# Tuning a nanobody against a Colwellia DUF4426 protein

The starting design was a nanobody modelled against the β-strands of a DUF4426 domain-containing protein from Colwellia.

Target sequence: MKYITAIVFSFLSLNVIAEDGLVTQFVITKTIKISEESETRQIYNNAVLVNFNDVHSIDFKGQYTFKITTRTDDFKKVNLLINLKDISTGKPYYVGGHAMDLTVGDSASFELNHSNTNITYSVQLDTSYGKLP

Starting nanobody: QVQLQESGGGLVQPGGSLRLSCAASGTTIRDRAMGWYRQAPGKERELVASIFYLDFTRYAESVEGRFTISRDNVKNTLYLQMNSLKPEDTAMYYCRDKLSGSWGQGTQVTVSS

Predicted starting complex, target first:
Amino acid sequence: MKYITAIVFSFLSLNVIAEDGLVTQFVITKTIKISEESETRQIYNNAVLVNFNDVHSIDFKGQYTFKITTRTDDFKKVNLLINLKDISTGKPYYVGGHAMDLTVGDSASFELNHSNTNITYSVQLDTSYGKLP
Amino acid sequence: QVQLQESGGGLVQPGGSLRLSCAASGTTIRDRAMGWYRQAPGKERELVASIFYLDFTRYAESVEGRFTISRDNVKNTLYLQMNSLKPEDTAMYYCRDKLSGSWGQGTQVTVSS
Repeated sequence: MKYITAIVFSFLSLNVIAEDGLVTQFVITKTIKISEESETRQIYNNAVLVNFNDVHSIDFKGQYTFKITTRTDDFKKVNLLINLKDISTGKPYYVGGHAMDLTVGDSASFELNHSNTNITYSVQLDTSYGKLP
Repeated sequence: QVQLQESGGGLVQPGGSLRLSCAASGTTIRDRAMGWYRQAPGKERELVASIFYLDFTRYAESVEGRFTISRDNVKNTLYLQMNSLKPEDTAMYYCRDKLSGSWGQGTQVTVSS
């Protein structure tokens, strides 16, 4: 009895590599502790579309400089390095950086440590593919 | 262990509406990154809509203005309201927890005249 050959397609398509970039949507929450029982929160939401294996630095006027560095061999598992500068106070300062490994489509959250104990920055991050212009 | 169960798919005429549901267990979905994806035969699975921290949303260009993602945090259920459906919306629709990477089993939506 001869077997019937079946064609099996891998769902991990390589065409995403050539035409797609990384969309990174983020929320930055700046928490300022005013007293033991009082704080304010400043929330900033935006998104960027970036090339893989590249460095992008985007100024969100009067708020943040968001720098994202991506490294990947397969355009699915990506090493991301996020660097954040707060430019809201008239004297820009480096908040911190965070490196992570994720699969495109994942989300992540992290806090950026800063020596100022009354201000905390948290970042919520979500990723997807997007078409490059 | 996160488990996701989709429902609400079916056959509908062009111009019609459906609401998909995704019941979640093993996590609470409040403020959690969640998404609806779809896969048509012979095509790659694609993001349709996502809901993110503080209920910020994003939509694929092809569904913007027609689809609405939402959630009921009491029922721990994610929704996709699909209006003005077109034949090209025909696909298997999947719910995803974007933090754990877990998928549901999918629900079929077929838009046919």

Residues are numbered sequentially along each chain, not by an antibody scheme. The nanobody relied on its second and third binding loops, CDR2 and CDR3. In CDR2, Phe52, Tyr53, Leu54, Phe56 and Arg58 covered a target patch that included Gln25, Val27, Ile43, Asn45 and Gln124. In CDR3, Arg96 and Lys98 formed salt bridges with target Asp106 and Asp126, respectively.

All structures and outcomes described here came from computational prediction of the interface, not from measurement. Each variant was built on the best design so far, called the template, and compared with it.

## R30S/Y53F/R58N

Before these replacements, binder Tyr53 lay against target Val27 and Gln124, Arg58 lay against target Gln25, and Arg30 in CDR1 had no steady partner. The variant's predicted grip on the target loosened sharply. No reliable pose emerged, so the loss could not be traced to any one replacement.

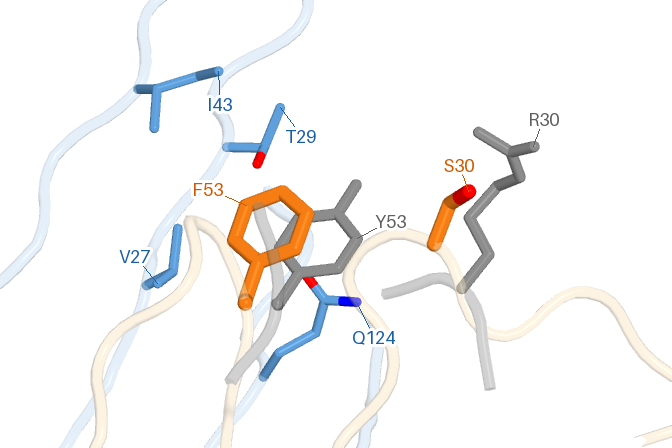
Y53F and R30S with target Val27, Thr29, Ile43 and Gln124, showing old side chains in gray, new ones in orange and target residues in blue. Here and below, any dashes link polar atoms that lie close in one sampled model; some don't hold up in repeat predictions, and the text doesn't count them.

## F56S

The ring of binder Phe56 rested on target Val27 and Asn45. Once F56S was made, the modelled interaction was severely undermined, and the nanobody could not be placed with confidence. Serine, small and polar, probably could not cover the valine as the ring had.

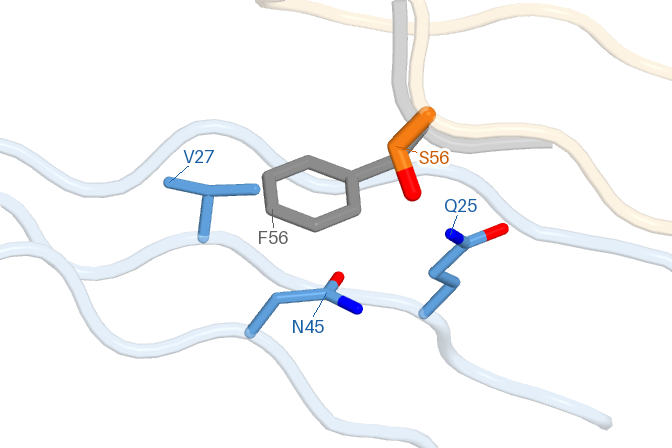
F56S overlaid on the template's pose, with target Gln25, Val27 and Asn45.

## F52D

Binder Phe52 spanned two target strands, touching Gln25, Phe26 and Val27 on one and Gln124, Leu125 and Asp126 on the other. Introduced into the template, F52D produced a large loss in predicted binding. The binding mode became uncertain, plausibly because aspartate removed nonpolar surface and brought a negative charge near target Asp126.

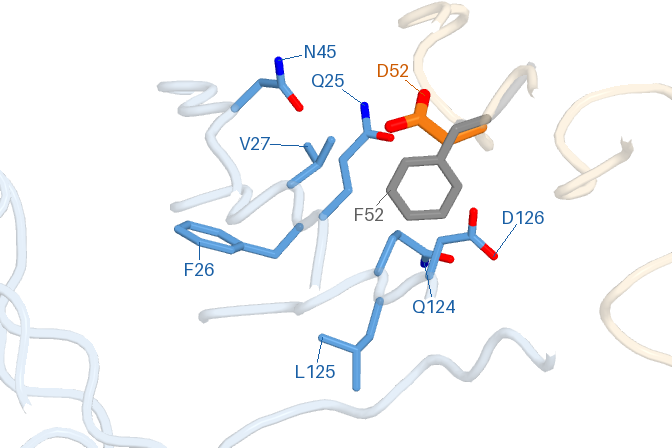
F52D overlaid on the template's pose, with target Gln25, Val27, Gln124 and Asp126.

## A33L

Leucine replaced binder Ala33, a CDR1 residue that only grazed target Ser107 and Asp126. The computed outcome was a steep decline in binding, with no dependable pose. A light contact need not mean spare room, and leucine may have crowded the target or the neighbouring binder loops.

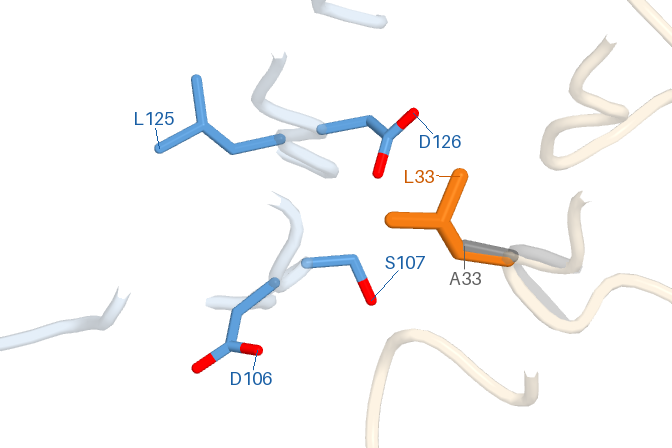
A33L overlaid on the template's pose, with target Asp106, Ser107, Leu125 and Asp126.

## Y53K/F56V/R58F

Binder Tyr53 and Phe56 both touched target Val27, while binder Arg58 met target Gln25. With all three replaced, the predicted grip became far looser, and no convincing complex formed. Removing both rings around Val27 was a possible cause, although this variant did not separate the replacements.

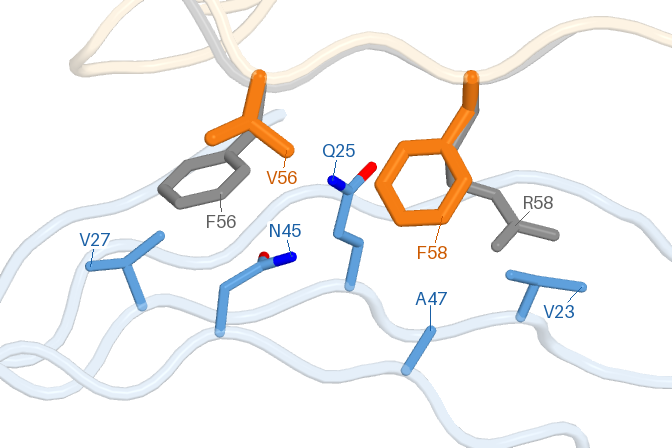
R58F and F56V overlaid on the template's pose, with target Val23, Gln25, Val27 and Asn45.

## K98V

Besides pairing with target Asp126, binder Lys98 touched Gly105, hydrogen-bonded to the backbone of Thr127 and held Ser107 through its own backbone. Once K98V was made, the predicted interaction was badly weakened, leaving the pose unresolved. Short, uncharged valine presumably could not supply the bonds made by lysine's tip.

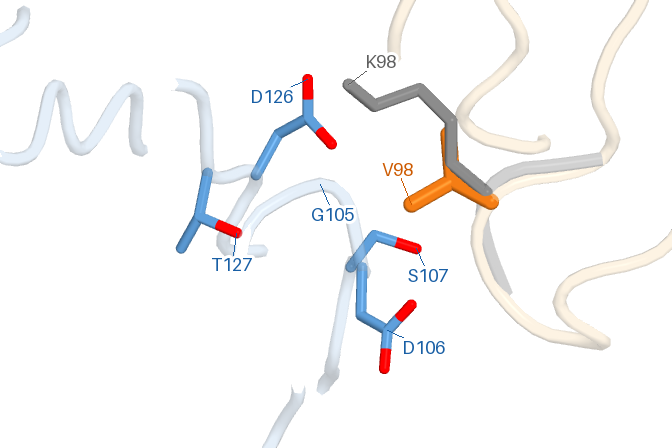
K98V overlaid on the template's pose, with target Gly105, Ser107, Asp126 and Thr127.

## R96K

Binder Arg96 formed a salt bridge with target Asp106 and a hydrogen bond to the backbone of Gly105. Introduced into the template, still the starting design, R96K produced a gain in predicted binding and was carried forward.

Lysine made the same contacts, so these did not explain the gain. Its compact amino group may have fitted the site more easily than arginine's broad guanidinium group.

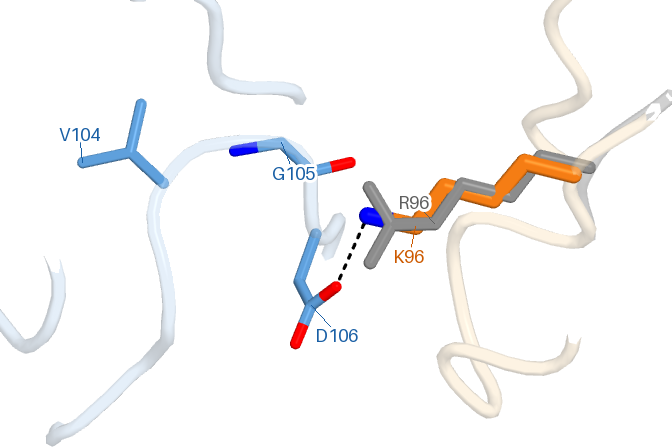
R96K with target Val104, Gly105 and Asp106.

## Y53I

Isoleucine replaced binder Tyr53, which had leaned on target Val27 and Gln124. The outcome for predicted binding was a decline, and the template kept its tyrosine.

Ile53 reached Val27 but no longer Gln124. In CDR3, Lys98 gained packing against target Gly105, but Lys96 and Lys98 lost their hydrogen bonds to the target backbone at Gly105 and Thr127, respectively. A change in one loop had apparently shifted how the other sat.

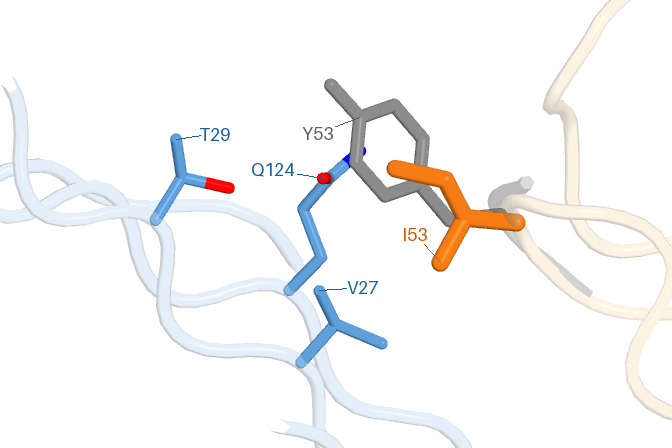
Y53I with target Val27, Thr29 and Gln124.

## S50A

Binder Ser50 made only glancing contact with target Asp126. The modelled grip of the S50A variant loosened greatly, and no trustworthy pose remained. So faint a contact did not account for the loss, though the hydroxyl may have supported the loop or the polar surroundings of Asp126.

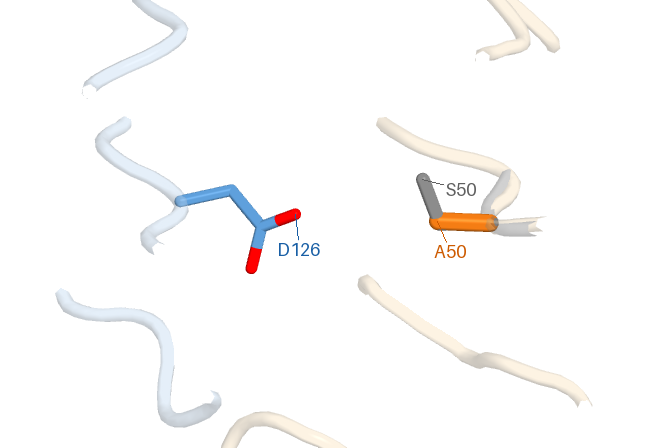
S50A overlaid on the template's pose, with target Asp126.

## F52R

Binder Phe52 still bridged the target strands carrying Val27 and Asp126. Once F52R was made, the computed interaction was heavily undermined, with no settled placement. Although arginine could in principle pair with Asp126, both charges had now fared poorly here, suggesting that the site needed nonpolar packing.

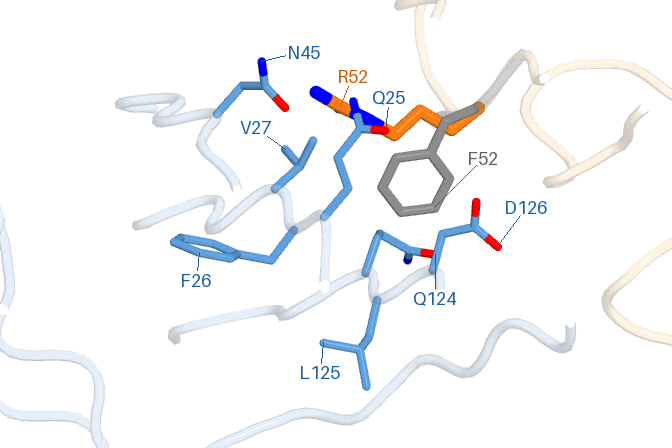
F52R overlaid on the template's pose, with target Gln25, Val27, Gln124 and Asp126.

## S50L/F52V/Y53L

Binder Ser50 brushed target Asp126, while binder Phe52 and Tyr53 shared target Val27 and Gln124. Introduced together, the replacements produced a large loss in predicted binding, and the complex could not be modelled confidently. Losing the serine might have sufficed, given S50A, but valine may also have been too short to span the strands.

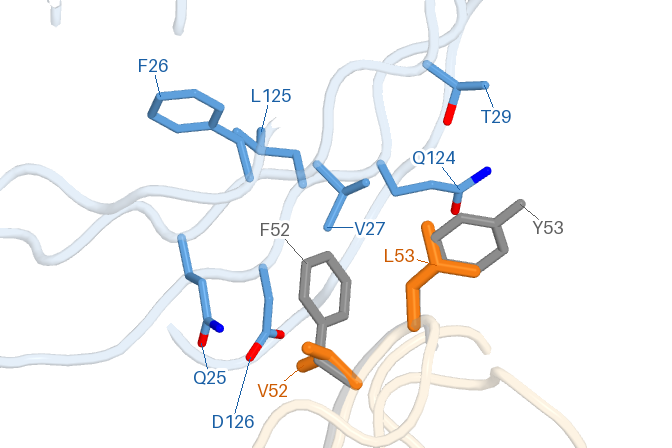
F52V and Y53L overlaid on the template's pose, with target Gln25, Val27, Gln124 and Asp126.

## F52L

Leucine replaced binder Phe52, whose ring covered target Gln25 to Val27 and Gln124 to Asp126. The outcome was a large improvement in predicted binding, and this variant became the template.

Leu52 kept target Gln25, Val27, Gln124 and Asp126 but gave up Phe26 and Leu125. The backbones of binder Asp31 and Tyr53 now hydrogen-bonded to target Gln124, although Tyr53 stopped packing against it, and binder Phe56 reached target Ile43. A somewhat smaller side chain that remained nonpolar probably let its neighbours settle closer.

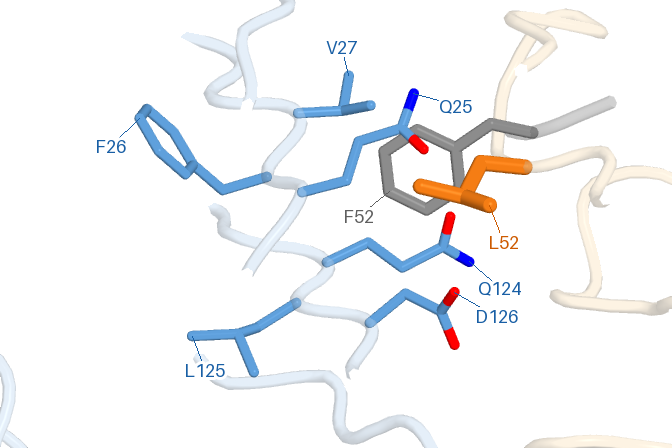
F52L with target Gln25, Phe26, Val27, Gln124, Leu125 and Asp126.

## Y53I/L54H/L99A

Binder Tyr53 now touched target Val27 and bonded to Gln124, binder Leu54 rested on target Ile43, and the backbone of binder Leu99 bonded to target Ser107. The predicted grip of this variant tightened, and all three replacements entered the template.

Those contacts all persisted, and Ile53 added packing against target Gln124. Y53I alone had been unfavourable beside Phe52, so Leu52 may have changed how isoleucine fitted. The gain could equally have come from His54 or Ala99, since neither was tested separately.

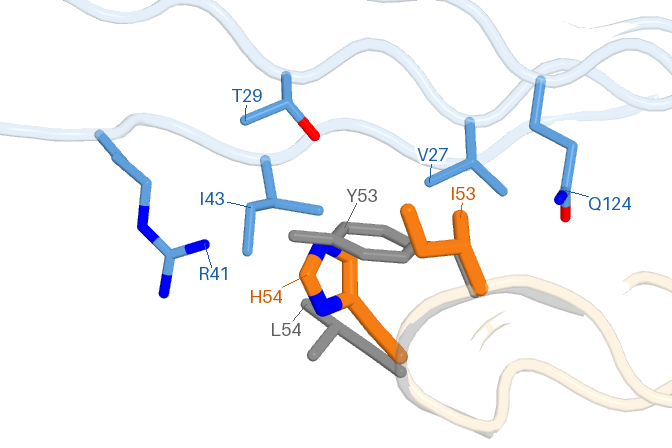
Y53I and L54H with target Val27, Thr29, Arg41, Ile43 and Gln124.

## K98A

In this template, binder Lys98 paired with target Asp126, lay against Asp106 and hydrogen-bonded to Gly105, Ser107 and Thr127. Once K98A was made, the predicted interaction was greatly weakened.

Ala98 merely rested against target Ser107. Binder Lys96 lost its hydrogen bond to target Gly105, as did binder Ala99 to target Ser107. New links from binder Tyr37, Glu44 and Ser50 to target Gly105, Lys76 and Asp126, respectively, did not compensate. Together with K98V, this suggested that the lysine anchored CDR3.

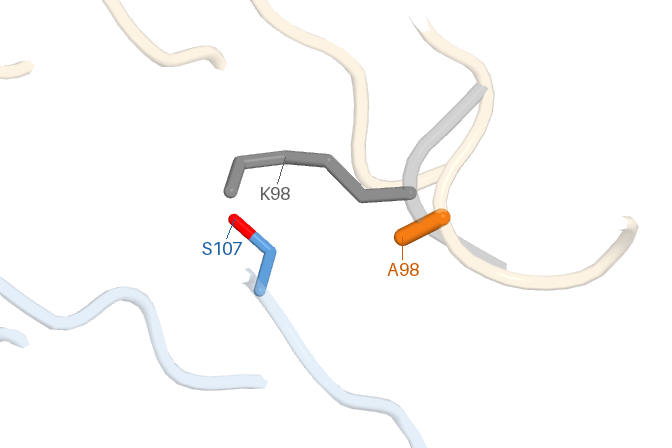
K98A with target Ser107, the template overlaid on the variant's pose.

## T28D/I53F/R58N

Binder Thr28 had no lasting target contact, whereas Ile53 touched target Val27 and Gln124, and Arg58 touched target Gln25. Introduced into the template, these replacements produced a large loss in computed binding and were not kept.

Asp28 found no steady partner, and Asn58 hydrogen-bonded to Gln25 in place of the earlier packing. Phe53 retained Val27 and its backbone bond to Gln124, but neither it nor binder Leu52 still packed against that glutamine. Looser packing may have contributed, though no single replacement could be blamed.

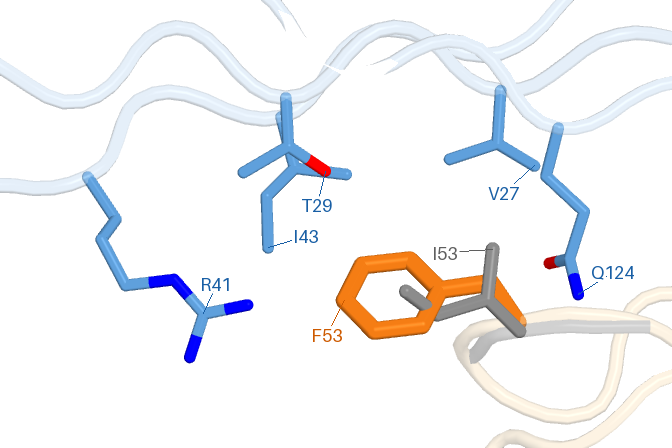
I53F with target Val27, Thr29, Ile43 and Gln124, the template overlaid on the variant's pose.

## What this target wants from a binder

The best design carried F52L/Y53I/L54H/R96K/L99A. Its interface was modelled with confidence, and its predicted binding was far better than that of the starting design.

Final nanobody: QVQLQESGGGLVQPGGSLRLSCAASGTTIRDRAMGWYRQAPGKERELVASILIHDFTRYAESVEGRFTISRDNVKNTLYLQMNSLKPEDTAMYYCKDKASGSWGQGTQVTVSS

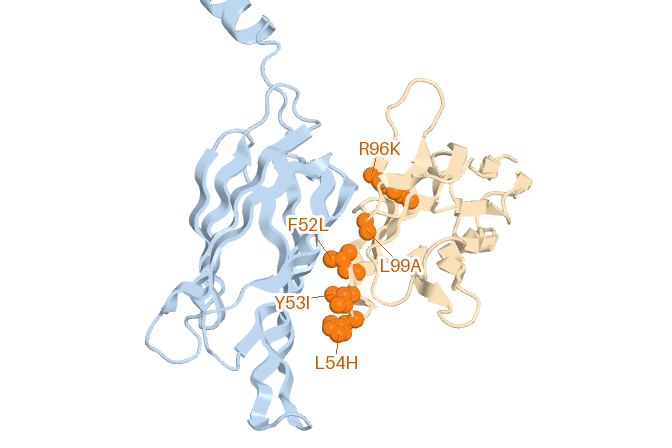
The final complex, with the target pale blue, the binder pale orange and side chains that differ from the start as orange spheres.

In CDR2, the predictions favoured nonpolar cover over target Val27: leucine at binder position 52, phenylalanine at 56 and, alongside the other final replacements, isoleucine at 53. Backbone hydrogen bonds from binder positions 31 and 53 to target Gln124 accompanied this packing. Binder His54 and Arg58 met target Ile43 and Gln25, but neither position was varied alone.

In CDR3, the predictions favoured lysines at 96 and 98, each pairing with a target aspartate and bonding to the target backbone, while the binder backbone at 98 and 99 held target Ser107.

On the binder, they argued against either charge at 52, a small polar residue at 56 and short, uncharged residues at 98. They also disfavoured enlarging Ala33 or removing the Ser50 hydroxyl, even though both residues scarcely met the target.